The target is a GNAT-family acetyltransferase from Gammaproteobacteria: MPYQPIFELTHNHTLELLALYRKQWWSTSRTLEQTQLCIENSTLCVGIVNEEQQLIGFARVLSDKVFKALIFDVIVDSDYQGQGISTLNLDCIKTHPSLARVQHFELYCLPDMFDFYRKQGFSDEVSGVKLMRLTNPILDNK

The starting binder is a nanobody: DVQLVESGGGLVQPGGSLRLSCAASESISGLDYMAWYRQGPGEQRELVAVIIPHGVKMYADSVKGRFTISRDNAKNMVYLLMSNLRPEDTAVYYCNRPKYGPWGQGTQVTVSS

Folding the sequences together gives this model.
Amino acid sequence: MPYQPIFELTHNHTLELLALYRKQWWSTSRTLEQTQLCIENSTLCVGIVNEEQQLIGFARVLSDKVFKALIFDVIVDSDYQGQGISTLNLDCIKTHPSLARVQHFELYCLPDMFDFYRKQGFSDEVSGVKLMRLTNPILDNK
Amino acid sequence: DVQLVESGGGLVQPGGSLRLSCAASESISGLDYMAWYRQGPGEQRELVAVIIPHGVKMYADSVKGRFTISRDNAKNMVYLLMSNLRPEDTAVYYCNRPKYGPWGQGTQVTVSS
């Protein structure tokens, strides 16, 4: 595989990440400022680049480095899917020394992704724990 | 069970270099990662370097830029090249994959003037 992980995104990589976000149903409206802020506030970002140093995969982690590492925004460029890029990204996250003491790696996914994540060692058997969401009541999103 | 035997430790002055070796009893080419850990006096064991099958290398911040992990699949060896050593690098160094096996005896590295 000629693709390489990077752990720090350049400005150009951030612009490319924004383009990747625009293609995802859950992030089509993200701005450059929001993208910069989420990178800056993530414990770890992992990008995957091609031979031309273009960003073709991404994931980011929020972690206390003790108990939990939450994995967000797992993306592979549509032209590069089916080549093990998400697996490489997740392998980097699961074995990263900055997260070596974390007890659990967790993520959210749709059920059609269960088989993929189970092959990566994830399980949905979490003792009946469920997601509860409060939409931010003071957010001015109009 | 893959047995891992560490060697190459010793006494070295600050600023010096050492290369640690890890000999595996079985082929390492199919393993999902190989790692070096260390444990200093009175400290918890710390992960310092990881190498995964694509040749990706990751390091703890405390050793980044000074240590290099590598592997030789043909010889079933993993190495840790340590440069610009500091007194705080003094520890017993282990090559292990804790999910898959017990800790070995390790190899002592002592950095002192």

Residues are numbered sequentially along each chain, not by an antibody scheme. At the site, binder Met58 in CDR2 nestles among target Phe7, Cys92, Thr95, His96 and Pro97. Around it, binder Val50, Ile52, His54 and Val56 rest on target Pro97, Asp91, Leu88 and Pro5, respectively, and CDR1 Tyr33 meets target Thr95. In the binder's framework, Leu47 covers target Pro97 and Ala100, while Gln44 and the backbone of Arg45 hydrogen-bond to target Arg101.

None of these binders has been made or assayed; all structures and binding effects are predictions. Each step makes substitutions in the parent sequence, meaning the best binder so far.

Q: What happens when p.Tyr33Asn in CDR1 joins p.Val50Ile, p.Met58Ile and p.Tyr59Leu in CDR2?

A: The combination is expected to hurt. In the parent, Tyr33 lies against target Thr95, Val50 and Met58 share target Pro97, and Tyr59 grazes it. The variant has no reliable placement on the target. Branched isoleucine may fit poorly where flexible methionine sits, but the four effects cannot be separated.

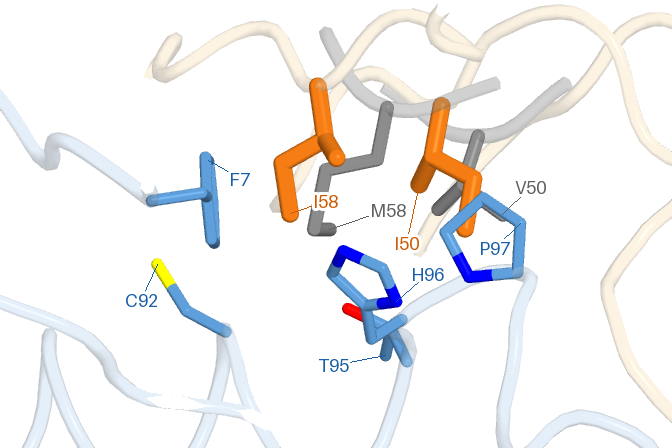
Substitutions p.Met58Ile and p.Val50Ile, old side chains in gray and new in orange, with target Phe7, Cys92, Thr95, His96 and Pro97 in blue. In every panel, a dashed line is a polar contact in that particular model; the discussion ignores those that don't recur across predictions.

Q: How does the CDR2 pair p.Met58Glu and p.Tyr59Arg fare?

A: It is expected to hurt, and the binding geometry becomes uncertain. Glutamate would bring a charge into the largely nonpolar patch that Met58 covers around target Phe7 and Pro97. That is a plausible cost, although this step does not isolate it.

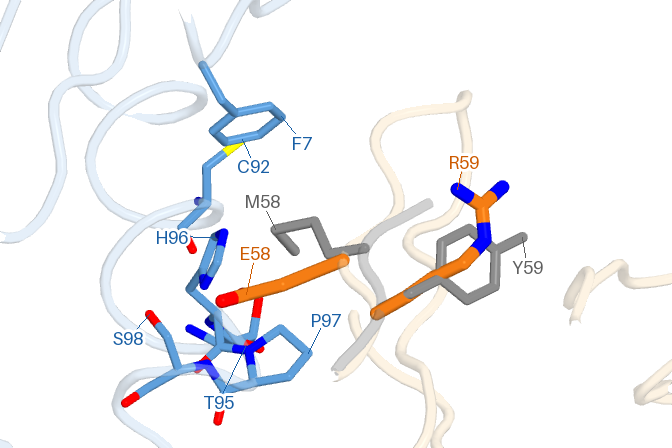
Substitutions p.Met58Glu and p.Tyr59Arg laid onto the parent's pose, beside target Phe7, His96 and Pro97.

Q: What does p.Ile52Trp do in CDR2?

A: Tryptophan here is expected to hurt. Ile52 rests against target Asp91, and with the large indole in its place no convincing complex emerges. The space may be too tight for the ring.

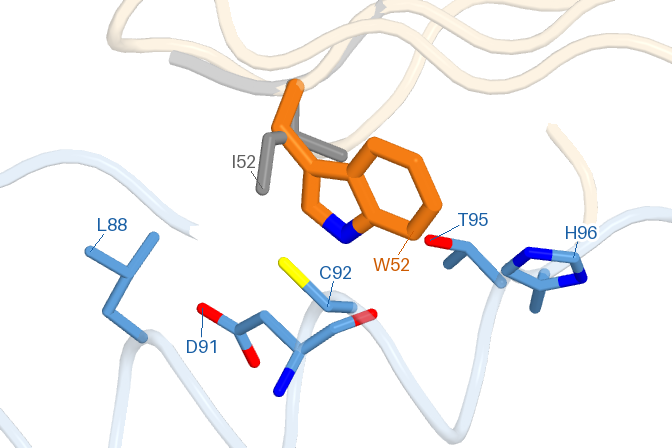
Substitution p.Ile52Trp laid onto the parent's pose, with target Leu88, Asp91, Cys92 and Thr95.

Q: And p.Ile52Asn at the same position?

A: This too is expected to hurt. Asparagine could in principle hydrogen-bond to target Asp91, yet the variant finds no dependable pose. Together, the two replacements suggest that the position needs a moderately sized hydrophobic side chain, even beside an acid.

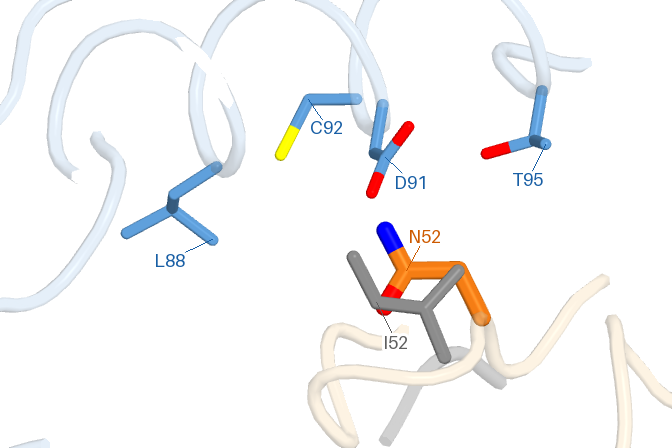
Substitution p.Ile52Asn with target Leu88, Asp91, Cys92 and Thr95.

Q: What follows from p.Tyr59Asp in CDR2?

A: The predicted effect is neutral, so the parent sequence stays. Tyrosine and aspartate both only brush target Pro97, which may be why such different chemistry matters so little.

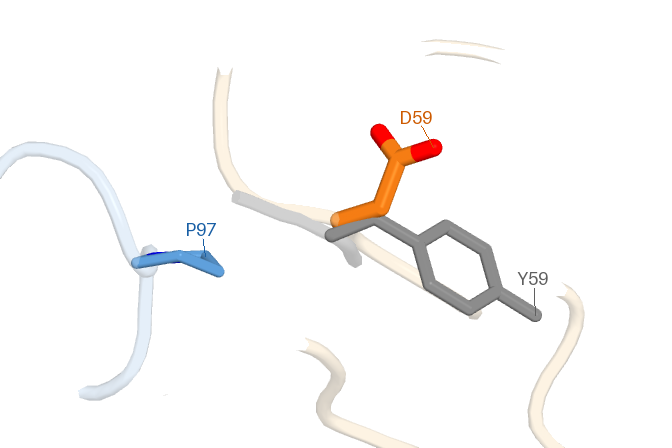
Substitution p.Tyr59Asp with target Pro97.

Q: How does p.Tyr33Arg in CDR1 compare with the parent?

A: It is expected to help, and Arg33 enters the parent sequence. Tyrosine's packing against target Thr95 gives way to a salt bridge with target Asp91. Arginine's long, positively charged side chain appears to give that acid a partner that nonpolar Ile52 cannot supply.

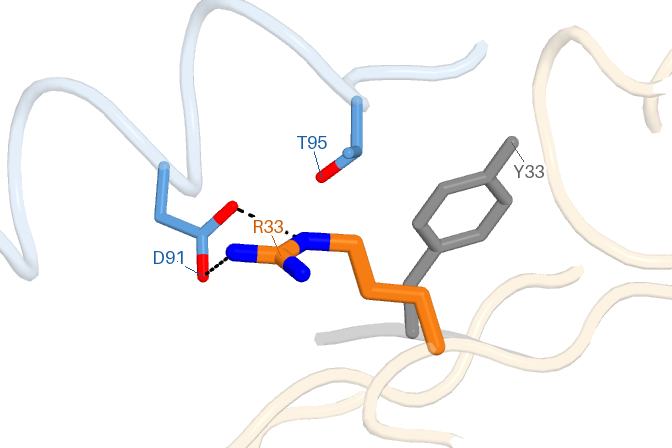
Substitution p.Tyr33Arg with target Asp91 and Thr95.

Q: With Arg33 in place, what comes of p.Pro53Ala and p.Met58Tyr in CDR2?

A: They are expected to hurt badly. Pro53 only skims target Asp91, whereas Met58 fills the patch between target Phe7 and Pro97; the variant cannot be placed with confidence. A rigid ring at 58, a looser loop at 53, or both could be responsible.

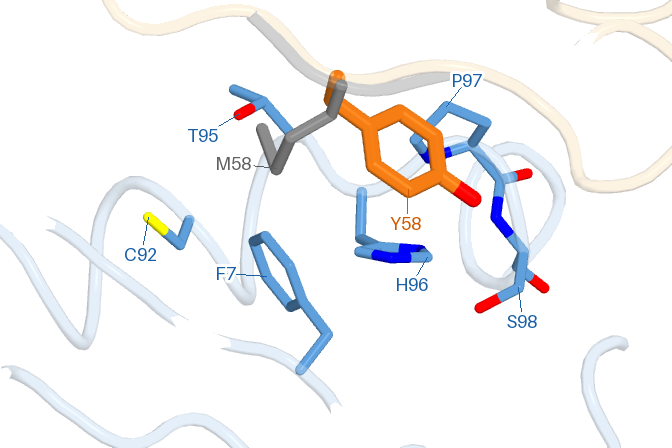
Substitution p.Met58Tyr laid onto the parent's pose, among target Phe7, Cys92, Thr95, His96 and Pro97.

Q: What is the effect of p.His54Tyr in CDR2?

A: In this parent it is expected to hurt. His54 lightly touches target Met1 and Leu88, while tyrosine settles against Met1 alone. That contact is firmer, so the contacts do not readily explain the loss.

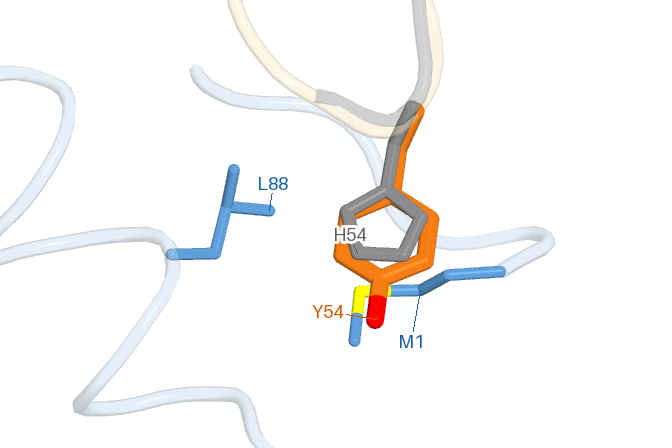
Substitution p.His54Tyr with target Met1 and Leu88.

Q: What about p.Pro53Gly, one position earlier?

A: Glycine is expected to hurt a great deal. The slight contact between Pro53 and target Asp91 seems too small to explain why a well-defined pose disappears. More likely, glycine's unusual backbone freedom unsettles the loop that presents Ile52 and His54.

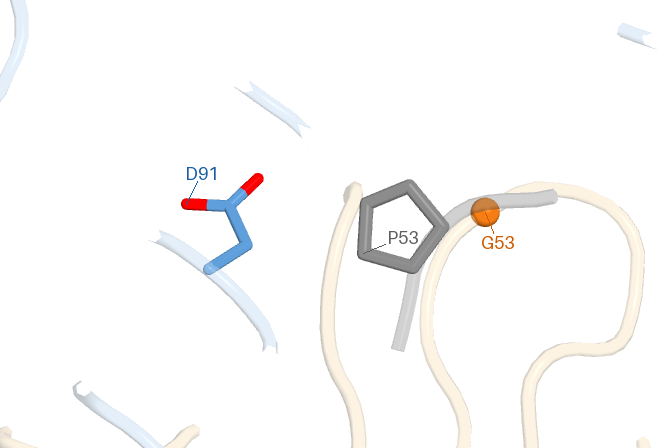
Substitution p.Pro53Gly with target Asp91.

Q: How do p.Arg33Gln in CDR1, p.Ile52Ala and p.Pro53Gly in CDR2, and p.Lys99Arg in CDR3 perform together?

A: The set is expected to hurt severely, leaving no trustworthy pose. It removes the charge that pairs with target Asp91 and shortens Ile52, which in this parent lies against target Asp91, Cys92 and Thr95. Binder Lys99 has only glancing contact with target Lys94 and Phe105. Since Gly53 alone is very damaging, the other substitutions cannot be judged individually.

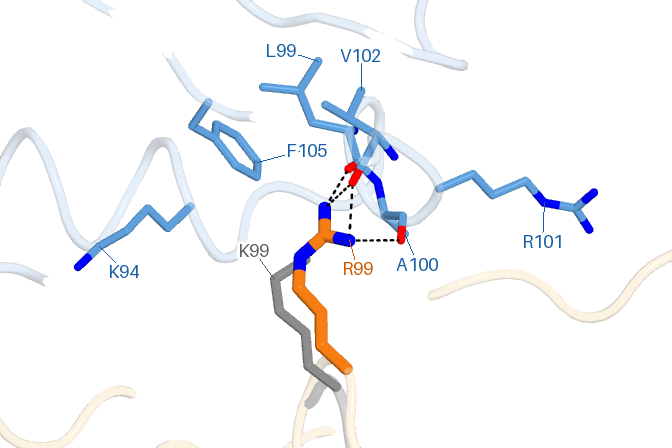
Substitution p.Lys99Arg with target residues including Lys94, Arg101 and Phe105.

Q: Where do p.Pro53Ser and p.Tyr59Arg in CDR2 leave the design?

A: This step is expected to hurt. Ser53 grazes target Leu88 as well as Asp91, and Arg59 stays at the edge of target Pro97, as tyrosine does. These small changes offer no clear explanation, though serine might alter the loop's preferred shape.

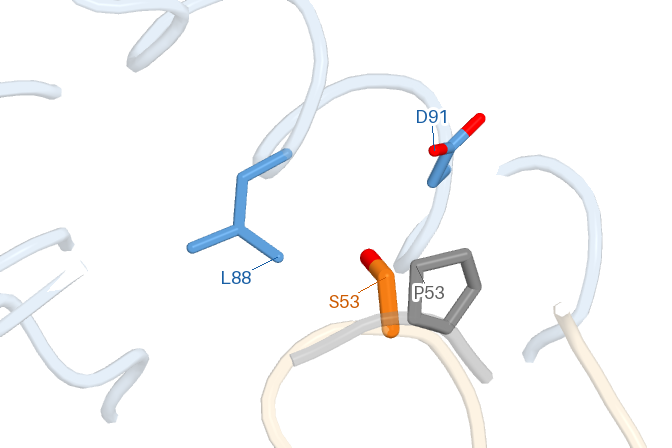
Substitution p.Pro53Ser with target Leu88 and Asp91.

Q: What does p.Met58Arg in CDR2 do on its own?

A: It is expected to hurt greatly. Methionine's packing with target Phe7, Cys92, Thr95, His96 and Pro97 is replaced by no credible arrangement. Arginine is also long and flexible, but its bulky charged tip is probably costly to bury. Every replacement tried here accompanies a loss, and this one isolates the position.

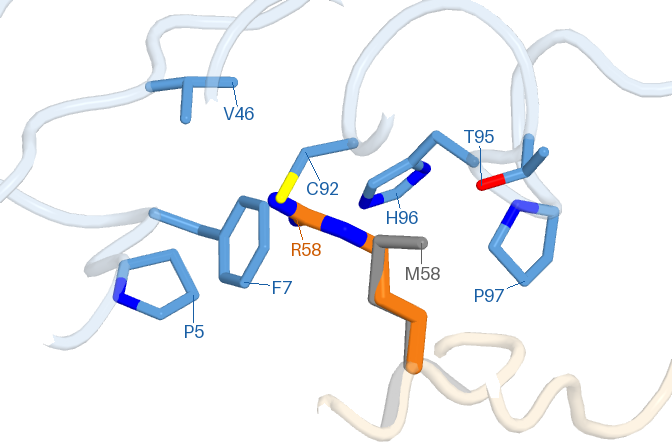
Substitution p.Met58Arg laid onto the parent's pose, among target Phe7, Cys92, Thr95, His96 and Pro97.

Q: What results from p.Ser29Thr in CDR1 with p.Lys57Thr in CDR2?

A: The pair is expected to help, and both threonines are carried forward. Neither position holds a steady contact with the target before or after, but binder Pro98 in CDR3 now rests on target Thr95. An indirect adjustment of the loops is possible, with neither substitution clearly responsible.

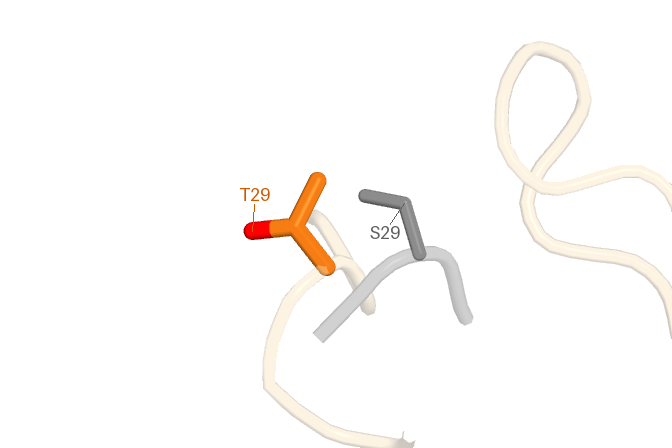
Substitution p.Ser29Thr, with no target residue near enough to draw.

Q: How does the new parent respond to p.Pro98Val in CDR3?

A: Valine is expected to help and joins the parent sequence. Its contact with target Thr95 is actually lighter than proline's, so direct packing does not account for the gain. Releasing proline's backbone constraint may suit CDR3.

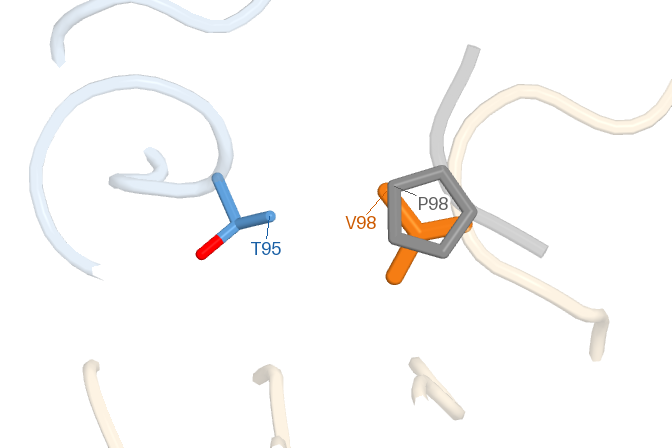
Substitution p.Pro98Val with target Thr95.

Q: What do p.Gly30Asp in CDR1 and p.Gly55Asn in CDR2 do?

A: They are expected to make little difference, and the parent sequence is retained. Both positions remain without lasting target contact, consistent with room for polar side chains facing solvent.

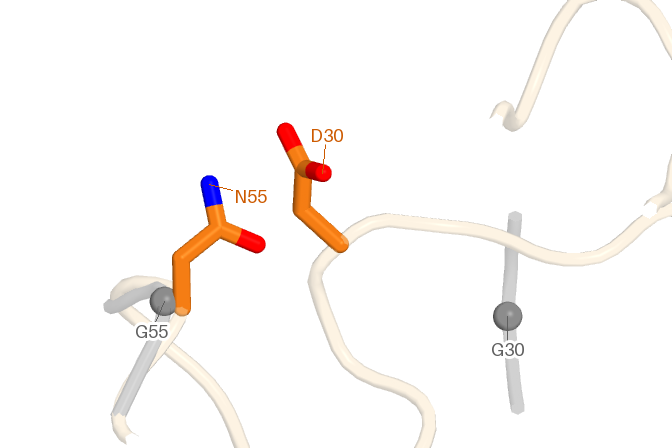
Substitutions p.Gly30Asp and p.Gly55Asn, with the old binder laid onto the new pose and no target residue near enough to draw.

Q: What happens with p.Gly30Asp and p.Leu31Asp in CDR1 plus p.Pro53Lys and p.His54Tyr in CDR2?

A: Together they are expected to help, and all four are kept. Positions 30 and 31 still make no steady target contact. Pro53 brushes target Leu88 and Asp91, and Lys53 only Leu88. Where His54 rests on target Met1, Tyr54 spans Met1 and Leu88, plausibly covering more hydrophobic surface. Binder Arg33 also gains packing against target Thr95, although it approaches the like charge of target Lys94. Tyr54 alone is unfavorable in an earlier parent, so context appears to matter, and no single substitution earns the credit.

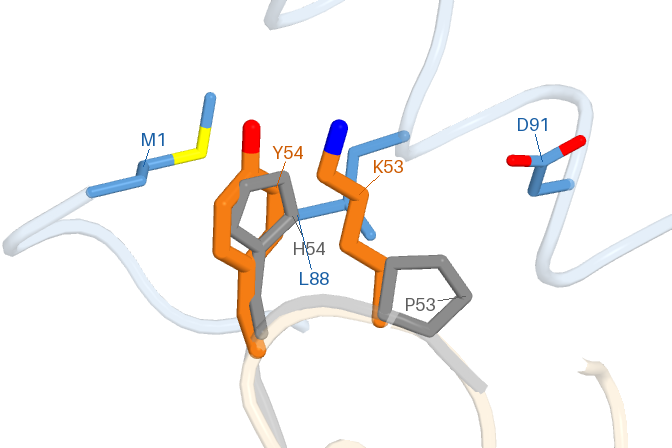
Substitutions p.His54Tyr and p.Pro53Lys with target Met1, Leu88 and Asp91.

This step gives the best design overall, predicted to be far better than the start and to form a confidently modelled interface: DVQLVESGGGLVQPGGSLRLSCAASESITDDDRMAWYRQGPGEQRELVAVIIKYGVTMYADSVKGRFTISRDNAKNMVYLLMSNLRPEDTAVYYCNRVKYGPWGQGTQVTVSS

It carries p.Ser29Thr, p.Gly30Asp, p.Leu31Asp, p.Tyr33Arg, p.Pro53Lys, p.His54Tyr, p.Lys57Thr and p.Pro98Val.

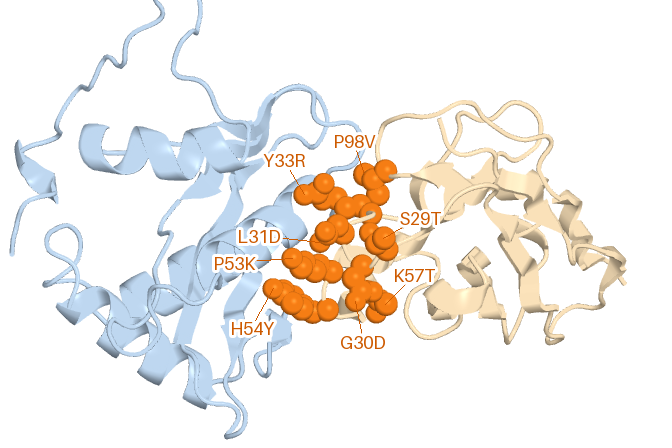
The final complex, with the target in pale blue, the binder in pale orange and side chains that differ from the start as orange spheres.

Against this target, the predictions favor a hydrophobic center on the binder: flexible Met58 in the patch around target Phe7 and Pro97, medium-sized Ile52 against target Asp91, Cys92 and Thr95, and Arg33 alongside to pair with Asp91. Binder Leu47, Val50 and Val56 add nonpolar packing, and Gln44 and Arg45 hydrogen-bond to target Arg101, though none of these is varied alone. At the edges, the predictions favor Val98 near target Thr95 and, in the company of its neighboring substitutions, aromatic Tyr54 over target Met1 and Leu88.

They disfavor charge at binder position 58, a very large or small polar side chain at 52, and glycine at 53, although lysine can replace that proline in combination. Positions with little or no direct contact can still shift the predicted binding, probably by shaping the loops that carry the interface.